Antibody Fv variants against a bacterial YcfA-like protein

The target was a bacterial YcfA-like protein: MAKYHQKKEISKAIEYAVGRGWTYEEHKRGHACGSLKCPGVCLVFVSSTPRNAGNHAKDIRRKIDNCPCGT

The starting antibody Fv, numbered sequentially along each chain, was: VH: EVQLVQSGAEVKKPGASVKVSCKASGYTFTDHTMHWVRQAPGQGLEWIGYIRLKKGRTTYRRKFQGRVTMTADTSTSTVYMELSSLRSEDTAVYYCARTGSTIDTRRSLPYWGQGTLVTVSS VL: DVQVTQSPSSLSASVGDRVTITCRSSQSIEDEFGKVIISWYLHKPGKAPQLLIYEDSNRASGVPDRFSGSGSGTDFTLTISSLQPEDFATYYCQQAYWNEFTFGQGTKVEIK

Predicted complex (target, then binder):
């Protein structure tokens, strides 16, 4: 799976998070989206149909970097 | 069995500080996040913040930034919450509460201490 | 600040009644970072809060099946299908959004 997401930029942002200990969960019920969950309390939404894939990927990466969960 | 045992009631004057303790047992202390929540008389529950014990990382609700400090002592499995510059509106029962153990329960609070009454009066 | 508002603030009900409490997040549905997760708690005076529902709809361990949670996006509901004497209490929703928690103001369920 290249593979968490149809959009390459977002799939790479998810890979970045997973490599830092986050868990990615897909939501299949009515809403084609997902959530990134850190080992603590942080939660980052992932849209399957973002208005701008590049901006969404940047925002995901920024939240991962700024989350106090830390490894 | 998870247990959270808090320190006893405190009476403080305005301008003072209070430090409430929460001693944890029945689990691996450093694997979890401890939250603090308070309830003023006649009011609802109010979230204060948390400390993630693995690295001591904290997040405080903005309203408490600059007045609250959360710390831990791993040798005694105890979390502390210190609130400074006390005002009468800080009179409340303060609870420590631990998150769940799984990825699906880490954004909820299944375990609670018994509460500590802090009274701020002149 | 993402807020959460409960409705109603209080209600009176009889044993056996169906009770519905709602919780609404201020998070915009257009916000790509707007995912929230709701938990529900029961709170009685002199006792610590008790977790009832986590992740919107999952019952916590030991919670009777008369308690159910539903909803998504910004609107969430706790339902008690048949109110029991021990269910007269104050109920709180708790929103988790990004890295912060927020409690609703509470709903007091009183005996009619």

All structures and effects on binding described here came from a structure prediction model and are presumably reasonable estimates, but none was measured.

The first design combined H:p.Arg52Met in CDR-H2 with L:p.Phe101Gln in CDR-L3 (H: and L: mark the antibody's heavy and light chains; target residues carry no prefix). Computed binding went down relative to the start. The mutations removed a positive charge and an aromatic ring, but neither Fv could be placed reliably on the target, so no contact explained the difference.

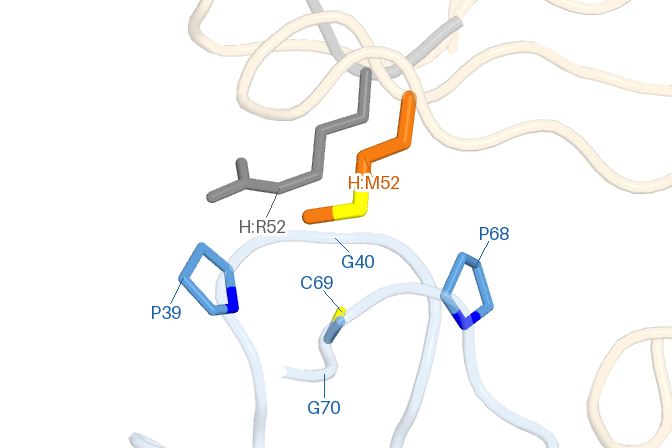
H:p.Arg52Met, with the old side chain in gray, the new one in orange, and target Pro39, Gly40, Pro68 and Cys69 in blue. Each close-up shows one of several predicted models, with close polar atoms joined by dashes; the discussion ignores those that don't recur across predictions.

In CDR-H1, H:p.Thr33Asn was predicted to be harmful. A small, branched side chain gave way to a more polar amide, and the binding mode remained uncertain.

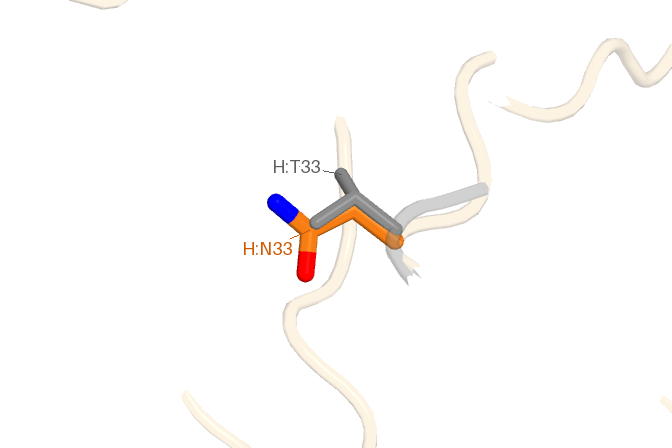
H:p.Thr33Asn, with the earlier Fv superimposed on the new pose and no target residue near enough to draw.

The CDR-H3 mutation H:p.Asp104Tyr lowered computed binding. It exchanged a short acid for a large neutral ring, neither of which could be assigned a partner on the target.

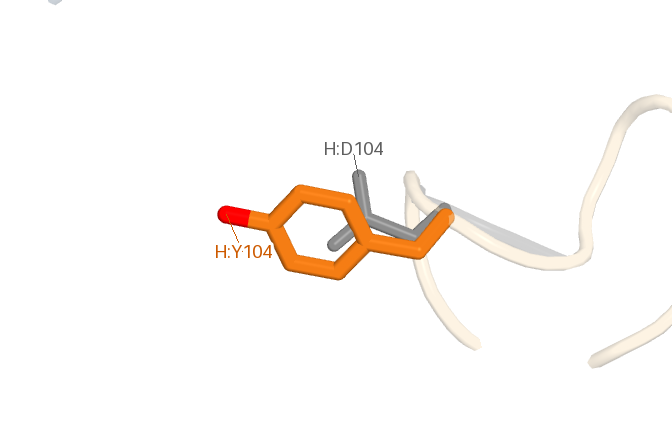
H:p.Asp104Tyr, with the earlier Fv overlaid on the new pose and no target residue within drawing range.

When H:p.Tyr50Val in CDR-H2 was paired with H:p.Asp104Lys, computed binding went down. Without a trustworthy complex, neither the lost ring nor the reversed charge could be linked to the result.

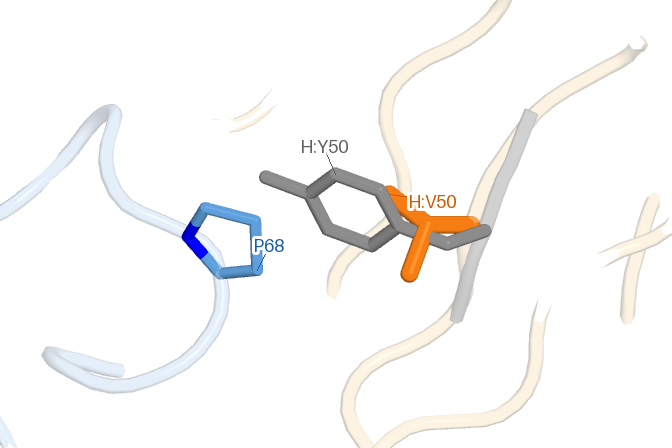
H:p.Tyr50Val near target Pro68, with the earlier Fv superimposed on the new pose.

A design carrying H:p.Lys55Gly in CDR-H2, L:p.Phe33Leu in CDR-L1 and L:p.Phe101Gln was predicted to bind less well than the start. All these side chains became smaller, but their surroundings at the interface were unresolved.

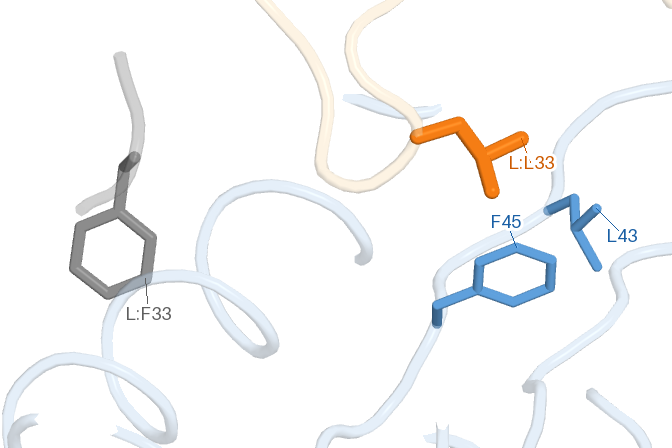
L:p.Phe33Leu near target Leu43 and Phe45, with the earlier Fv overlaid on the new pose.

H:p.Arg106Tyr, which replaced a flexible cation in CDR-H3 with an aromatic ring, was predicted to be harmful. The placement of the Fv was too uncertain to suggest why.

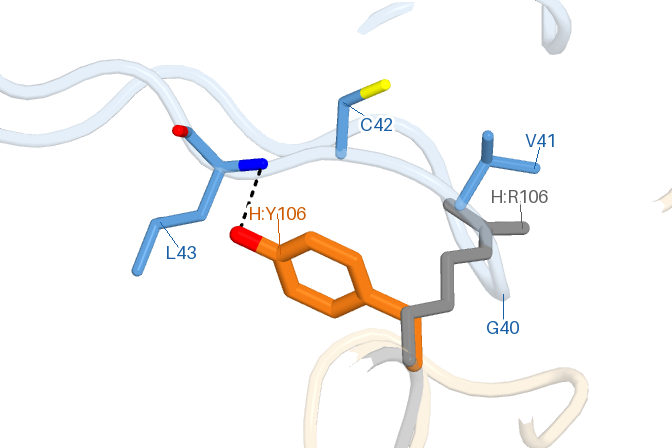
H:p.Arg106Tyr beside target Gly40 to Leu43, with the earlier Fv superimposed on the new pose.

Changing CDR-H3 with H:p.Ile103Glu, H:p.Asp104His and H:p.Arg107Val sent computed binding down. These mutations redistributed charge and hydrophobicity along the loop without yielding interpretable contacts. The starting Fv remained the best design so far.

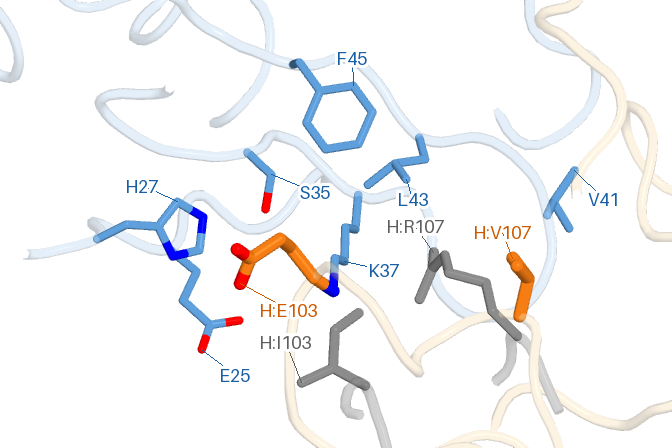
H:p.Arg107Val and H:p.Ile103Glu, with target residues including Glu25, Lys37, Val41 and Leu43.

The CDR-L1 mutation L:p.Phe33Tyr was predicted to be helpful. Whereas the phenylalanine version had no dependable binding mode, L:Tyr33 lay against target Ser47, Pro50 and His56 and formed a hydrogen bond to the backbone of Arg51. Tyrosine keeps the ring and adds a hydroxyl, which plausibly suited a patch offering both packing surface and polar groups. This became the best design so far.

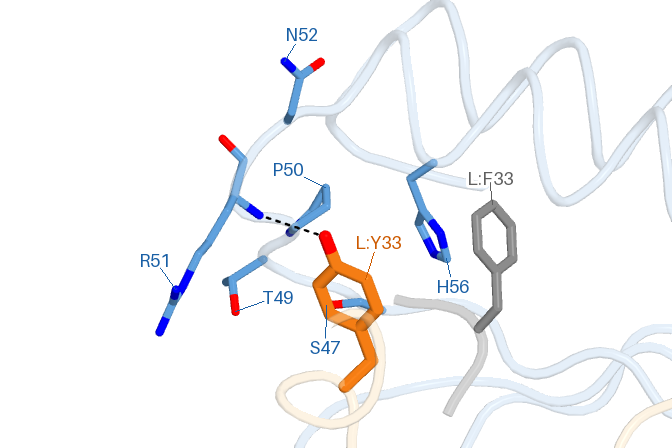
L:p.Phe33Tyr among target Ser47, Pro50, Arg51 and His56, with the earlier Fv overlaid on the new pose.

On that background, L:p.Val36Phe in CDR-L1 made computed binding fall sharply. The valine had only grazed target Phe45, and with phenylalanine the complex was no longer predicted with confidence. The larger ring may have crowded the interface or distorted its own loop.

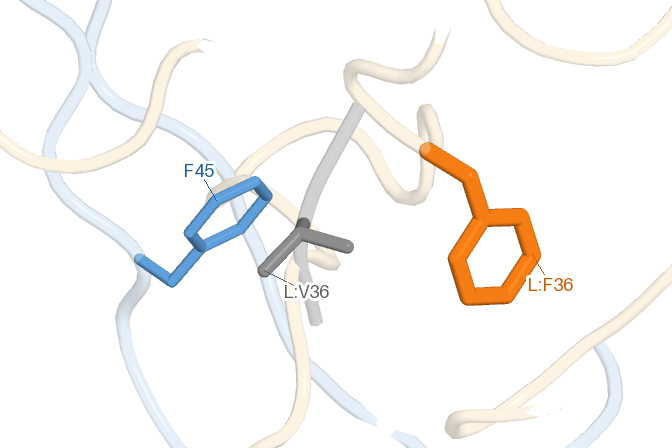
L:p.Val36Phe near target Phe45, with the variant superimposed on the earlier pose.

L:p.Phe101Tyr was predicted to be very harmful. L:Phe101 had rested against target Val41, whereas the variant had no reliable placement. A hydroxyl is costly to bury without a hydrogen-bond partner, which may explain why the substitution favored at L:33 was unwelcome beside a nonpolar valine.

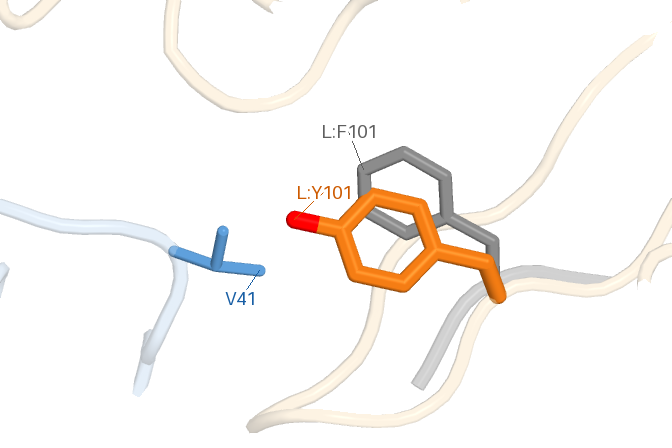
L:p.Phe101Tyr beside target Val41, with the variant overlaid on the earlier pose.

With L:p.Lys35Met in CDR-L1, computed binding went up. Lysine had packed against target Phe45 alone, while methionine also reached His31 and Ala32. A similarly long and flexible side chain without a charge was probably easier to bury on this surface. The mutation joined L:Tyr33 in the best design so far.

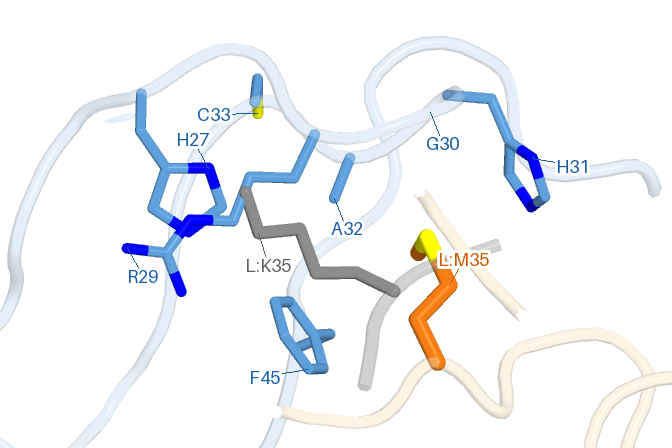
L:p.Lys35Met with target residues including His31, Ala32 and Phe45.

Truncating a CDR-L3 side chain through L:p.Trp98Ala caused a large drop in computed binding. L:Trp98 had packed against target Lys63 and Asn66, hydrogen-bonded to the Lys63 backbone, and made a main-chain hydrogen bond with the backbone of Leu43. The alanine variant could not be positioned with confidence. Since alanine retains the same backbone groups, the loss pointed to the indole ring as an anchor.

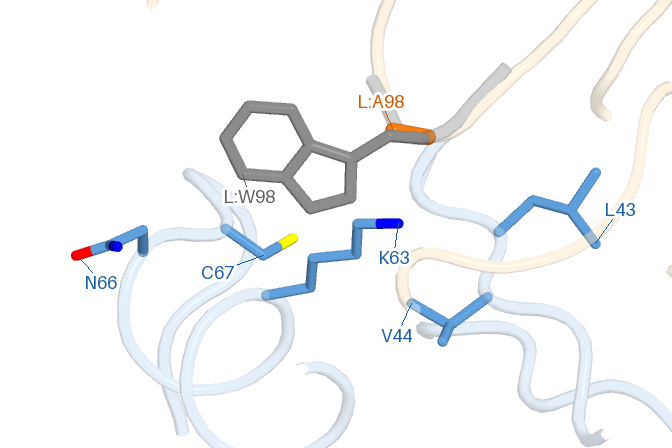
L:p.Trp98Ala near target Leu43, Lys63 and Asn66, with the variant superimposed on the earlier pose.

Together, H:p.Arg52Trp and the CDR-L1 mutations L:p.Asp31Glu and L:p.Ile37Leu were predicted to be helpful. H:Arg52 had merely brushed target Pro39, Gly40 and Cys69, whereas tryptophan settled on Gly40, Pro68 and Cys69, a surface suited to a broad, flat ring. L:Glu31 kept the salt bridge to target Lys63 without the aspartate's close approach to the like-charged Asp59. L:Leu37 preserved the isoleucine's contact with target Leu43 and added Phe45. Any of these changes could have contributed, and all were carried into the best design so far.

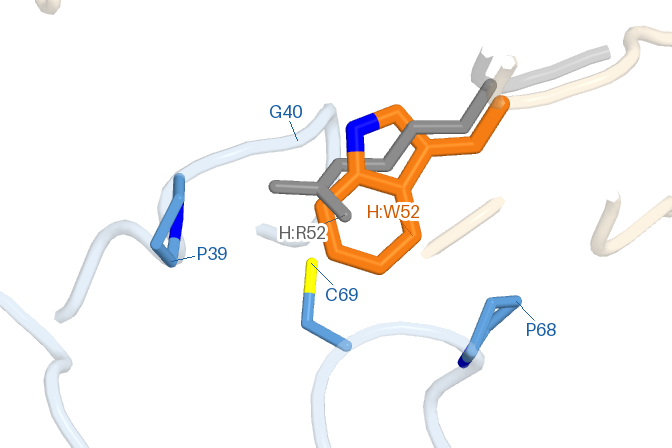
H:p.Arg52Trp with target Pro39, Gly40, Pro68 and Cys69.

Combining H:p.Arg57His in CDR-H2 with H:p.Ile103Trp drove computed binding far down. H:Arg57 had packed against target Pro68 and Thr71, with hydrogen bonds to both backbones and to the Thr71 side chain; the shorter histidine kept only the Pro68 packing. H:Trp103 extended the isoleucine's contact with target Lys37 to Thr23, Cys38 and Pro39, while H:Trp52 traded Pro68 for Pro39. The lost hydrogen bonds offered a plausible explanation, although neither mutation was tested alone.

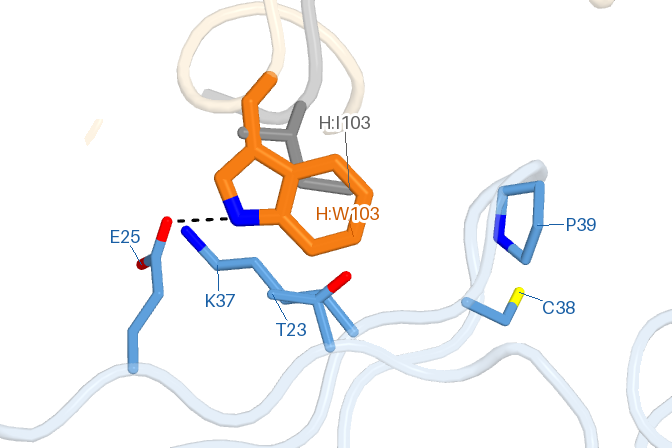
H:p.Ile103Trp with target Thr23, Glu25, Lys37, Cys38 and Pro39.

H:p.Ile103Leu was predicted to be harmless, leaving computed binding about where it was. Leucine touched target Thr23 and Glu25 as well as Lys37, but nonpolar contact with these polar residues apparently added little. The best design so far retained isoleucine.

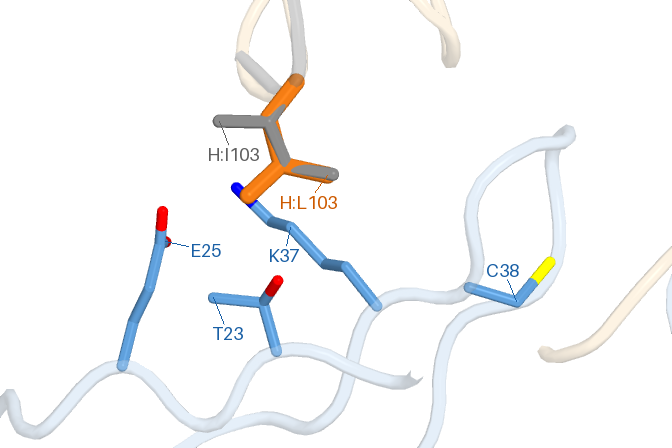
H:p.Ile103Leu with target Thr23, Glu25, Lys37 and Cys38.

The combination of H:p.Tyr50Phe, L:p.Met35Leu and L:p.Leu37Trp was predicted to be strongly harmful. Previously, H:Tyr50 had contacted target Val41, L:Met35 had covered His31, Ala32 and Phe45, and L:Leu37 had met Leu43 and Phe45. No credible binding mode remained afterwards. Tryptophan may have been too bulky, but the missing hydroxyl or the branching of leucine could also have mattered.

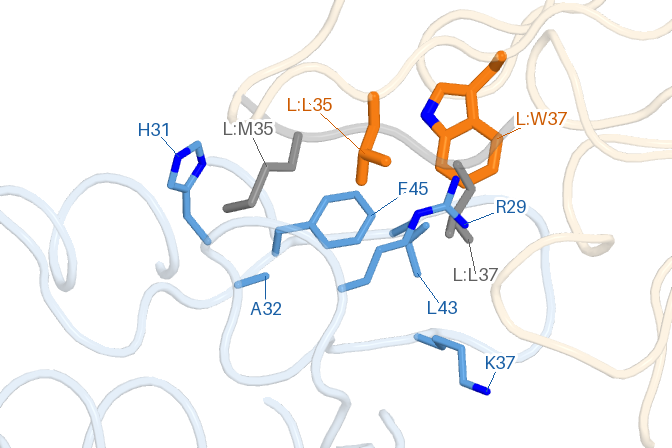
L:p.Met35Leu and L:p.Leu37Trp, with target residues including His31, Ala32, Leu43 and Phe45.

Introduced into the best design so far, H:p.Arg106Tyr lowered computed binding steeply. The arginine's hydrogen bond to the backbone of target Pro39 gave way to packing against Pro39 and Gly40. Elsewhere, L:Tyr33 gained contact with target Phe45 and L:Met35 with His27, but H:Trp52 lost Gly40, L:Glu32 lost Arg51, and the salt bridge between L:Glu31 and Lys63 disappeared. Such scattered changes suggested that the whole Fv had shifted.

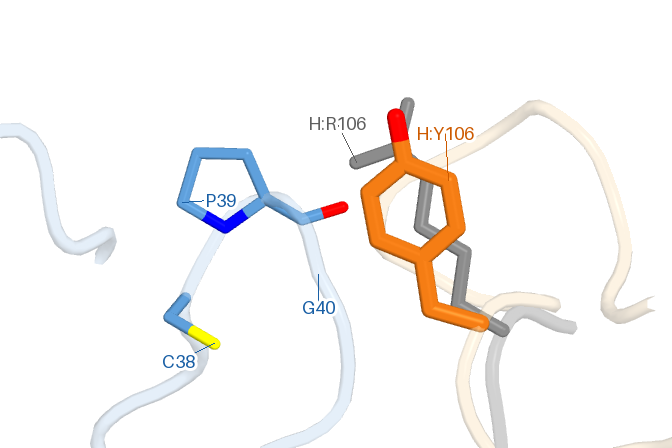
H:p.Arg106Tyr with target Cys38, Pro39 and Gly40.

Pairing H:p.Thr59Tyr in CDR-H2 with L:p.Glu31Asp raised computed binding, and both mutations were kept. Like the threonine, H:Tyr59 only skimmed target Pro68. L:Asp31, the starting residue, maintained the salt bridge to target Lys63 but again sat close to Asp59. Meanwhile, L:Asn99 gained packing against target Cys42, and L:Glu32 lost contact with Arg51. These contacts did not clearly explain the gain, nor could it be assigned to either mutation.

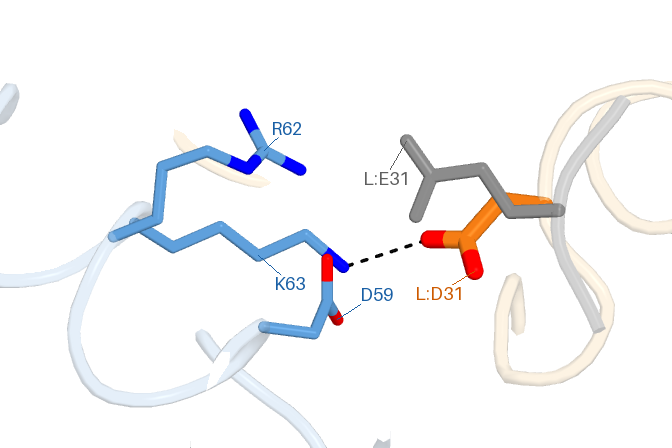
L:p.Glu31Asp with target Asp59, Arg62 and Lys63.

This last design was the best overall. It differed from the start by H:p.Arg52Trp, H:p.Thr59Tyr, L:p.Phe33Tyr, L:p.Lys35Met and L:p.Ile37Leu, and its predicted binding was far better, although the interface was modelled with only moderate confidence.

Its sequence was: VH: EVQLVQSGAEVKKPGASVKVSCKASGYTFTDHTMHWVRQAPGQGLEWIGYIWLKKGRTYYRRKFQGRVTMTADTSTSTVYMELSSLRSEDTAVYYCARTGSTIDTRRSLPYWGQGTLVTVSS VL: DVQVTQSPSSLSASVGDRVTITCRSSQSIEDEYGMVLISWYLHKPGKAPQLLIYEDSNRASGVPDRFSGSGSGTDFTLTISSLQPEDFATYYCQQAYWNEFTFGQGTKVEIK

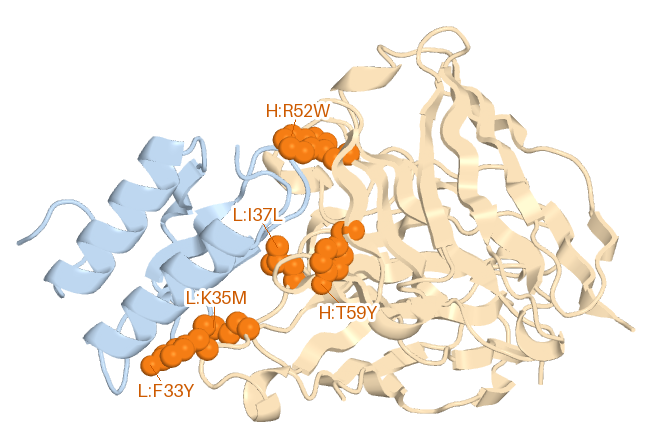
The whole final complex, with the target in pale blue, the Fv in pale orange and side chains that differ from the start as orange spheres.

In the light chain, the predictions favored tyrosine at L:33 against target Ser47, Pro50 and His56, although its hydrogen bond to Arg51 was absent from the final model. They also favored flexible, uncharged methionine at L:35 against His31, Ala32 and Phe45, tryptophan at L:98 against Lys63 and Asn66, and phenylalanine at L:101 on Val41. Each preference was supported by a single mutation. Leucine at L:37, over target Leu43 and Phe45, was favored only in combination, as were the heavy-chain aromatics H:Trp52 and H:Tyr59 near Pro68.

Exposed target backbone was met by arginines in the final model: H:Arg57 at Pro68 and Thr71, H:Arg106 at Pro39, and H:Arg107 at Cys38 and Gly40 to Cys42. Basic target residues were met by acids, with H:Asp104 and L:Glu55 at Lys37, L:Asp56 at Arg29, and L:Asp31 at Lys63, despite the nearby negative charges of target Glu25 and Asp59. Not all of these pairings were tested individually.

The predictions argued against a bulky ring at L:36, a hydroxyl on L:Phe101, truncation of L:Trp98 and tyrosine at H:106, and less directly against tryptophan at L:37 or H:103 and histidine at H:57. Overall, they favored closely fitting aromatic and nonpolar side chains on the target's packing surfaces, with the arginine hydrogen bonds to its backbone left intact.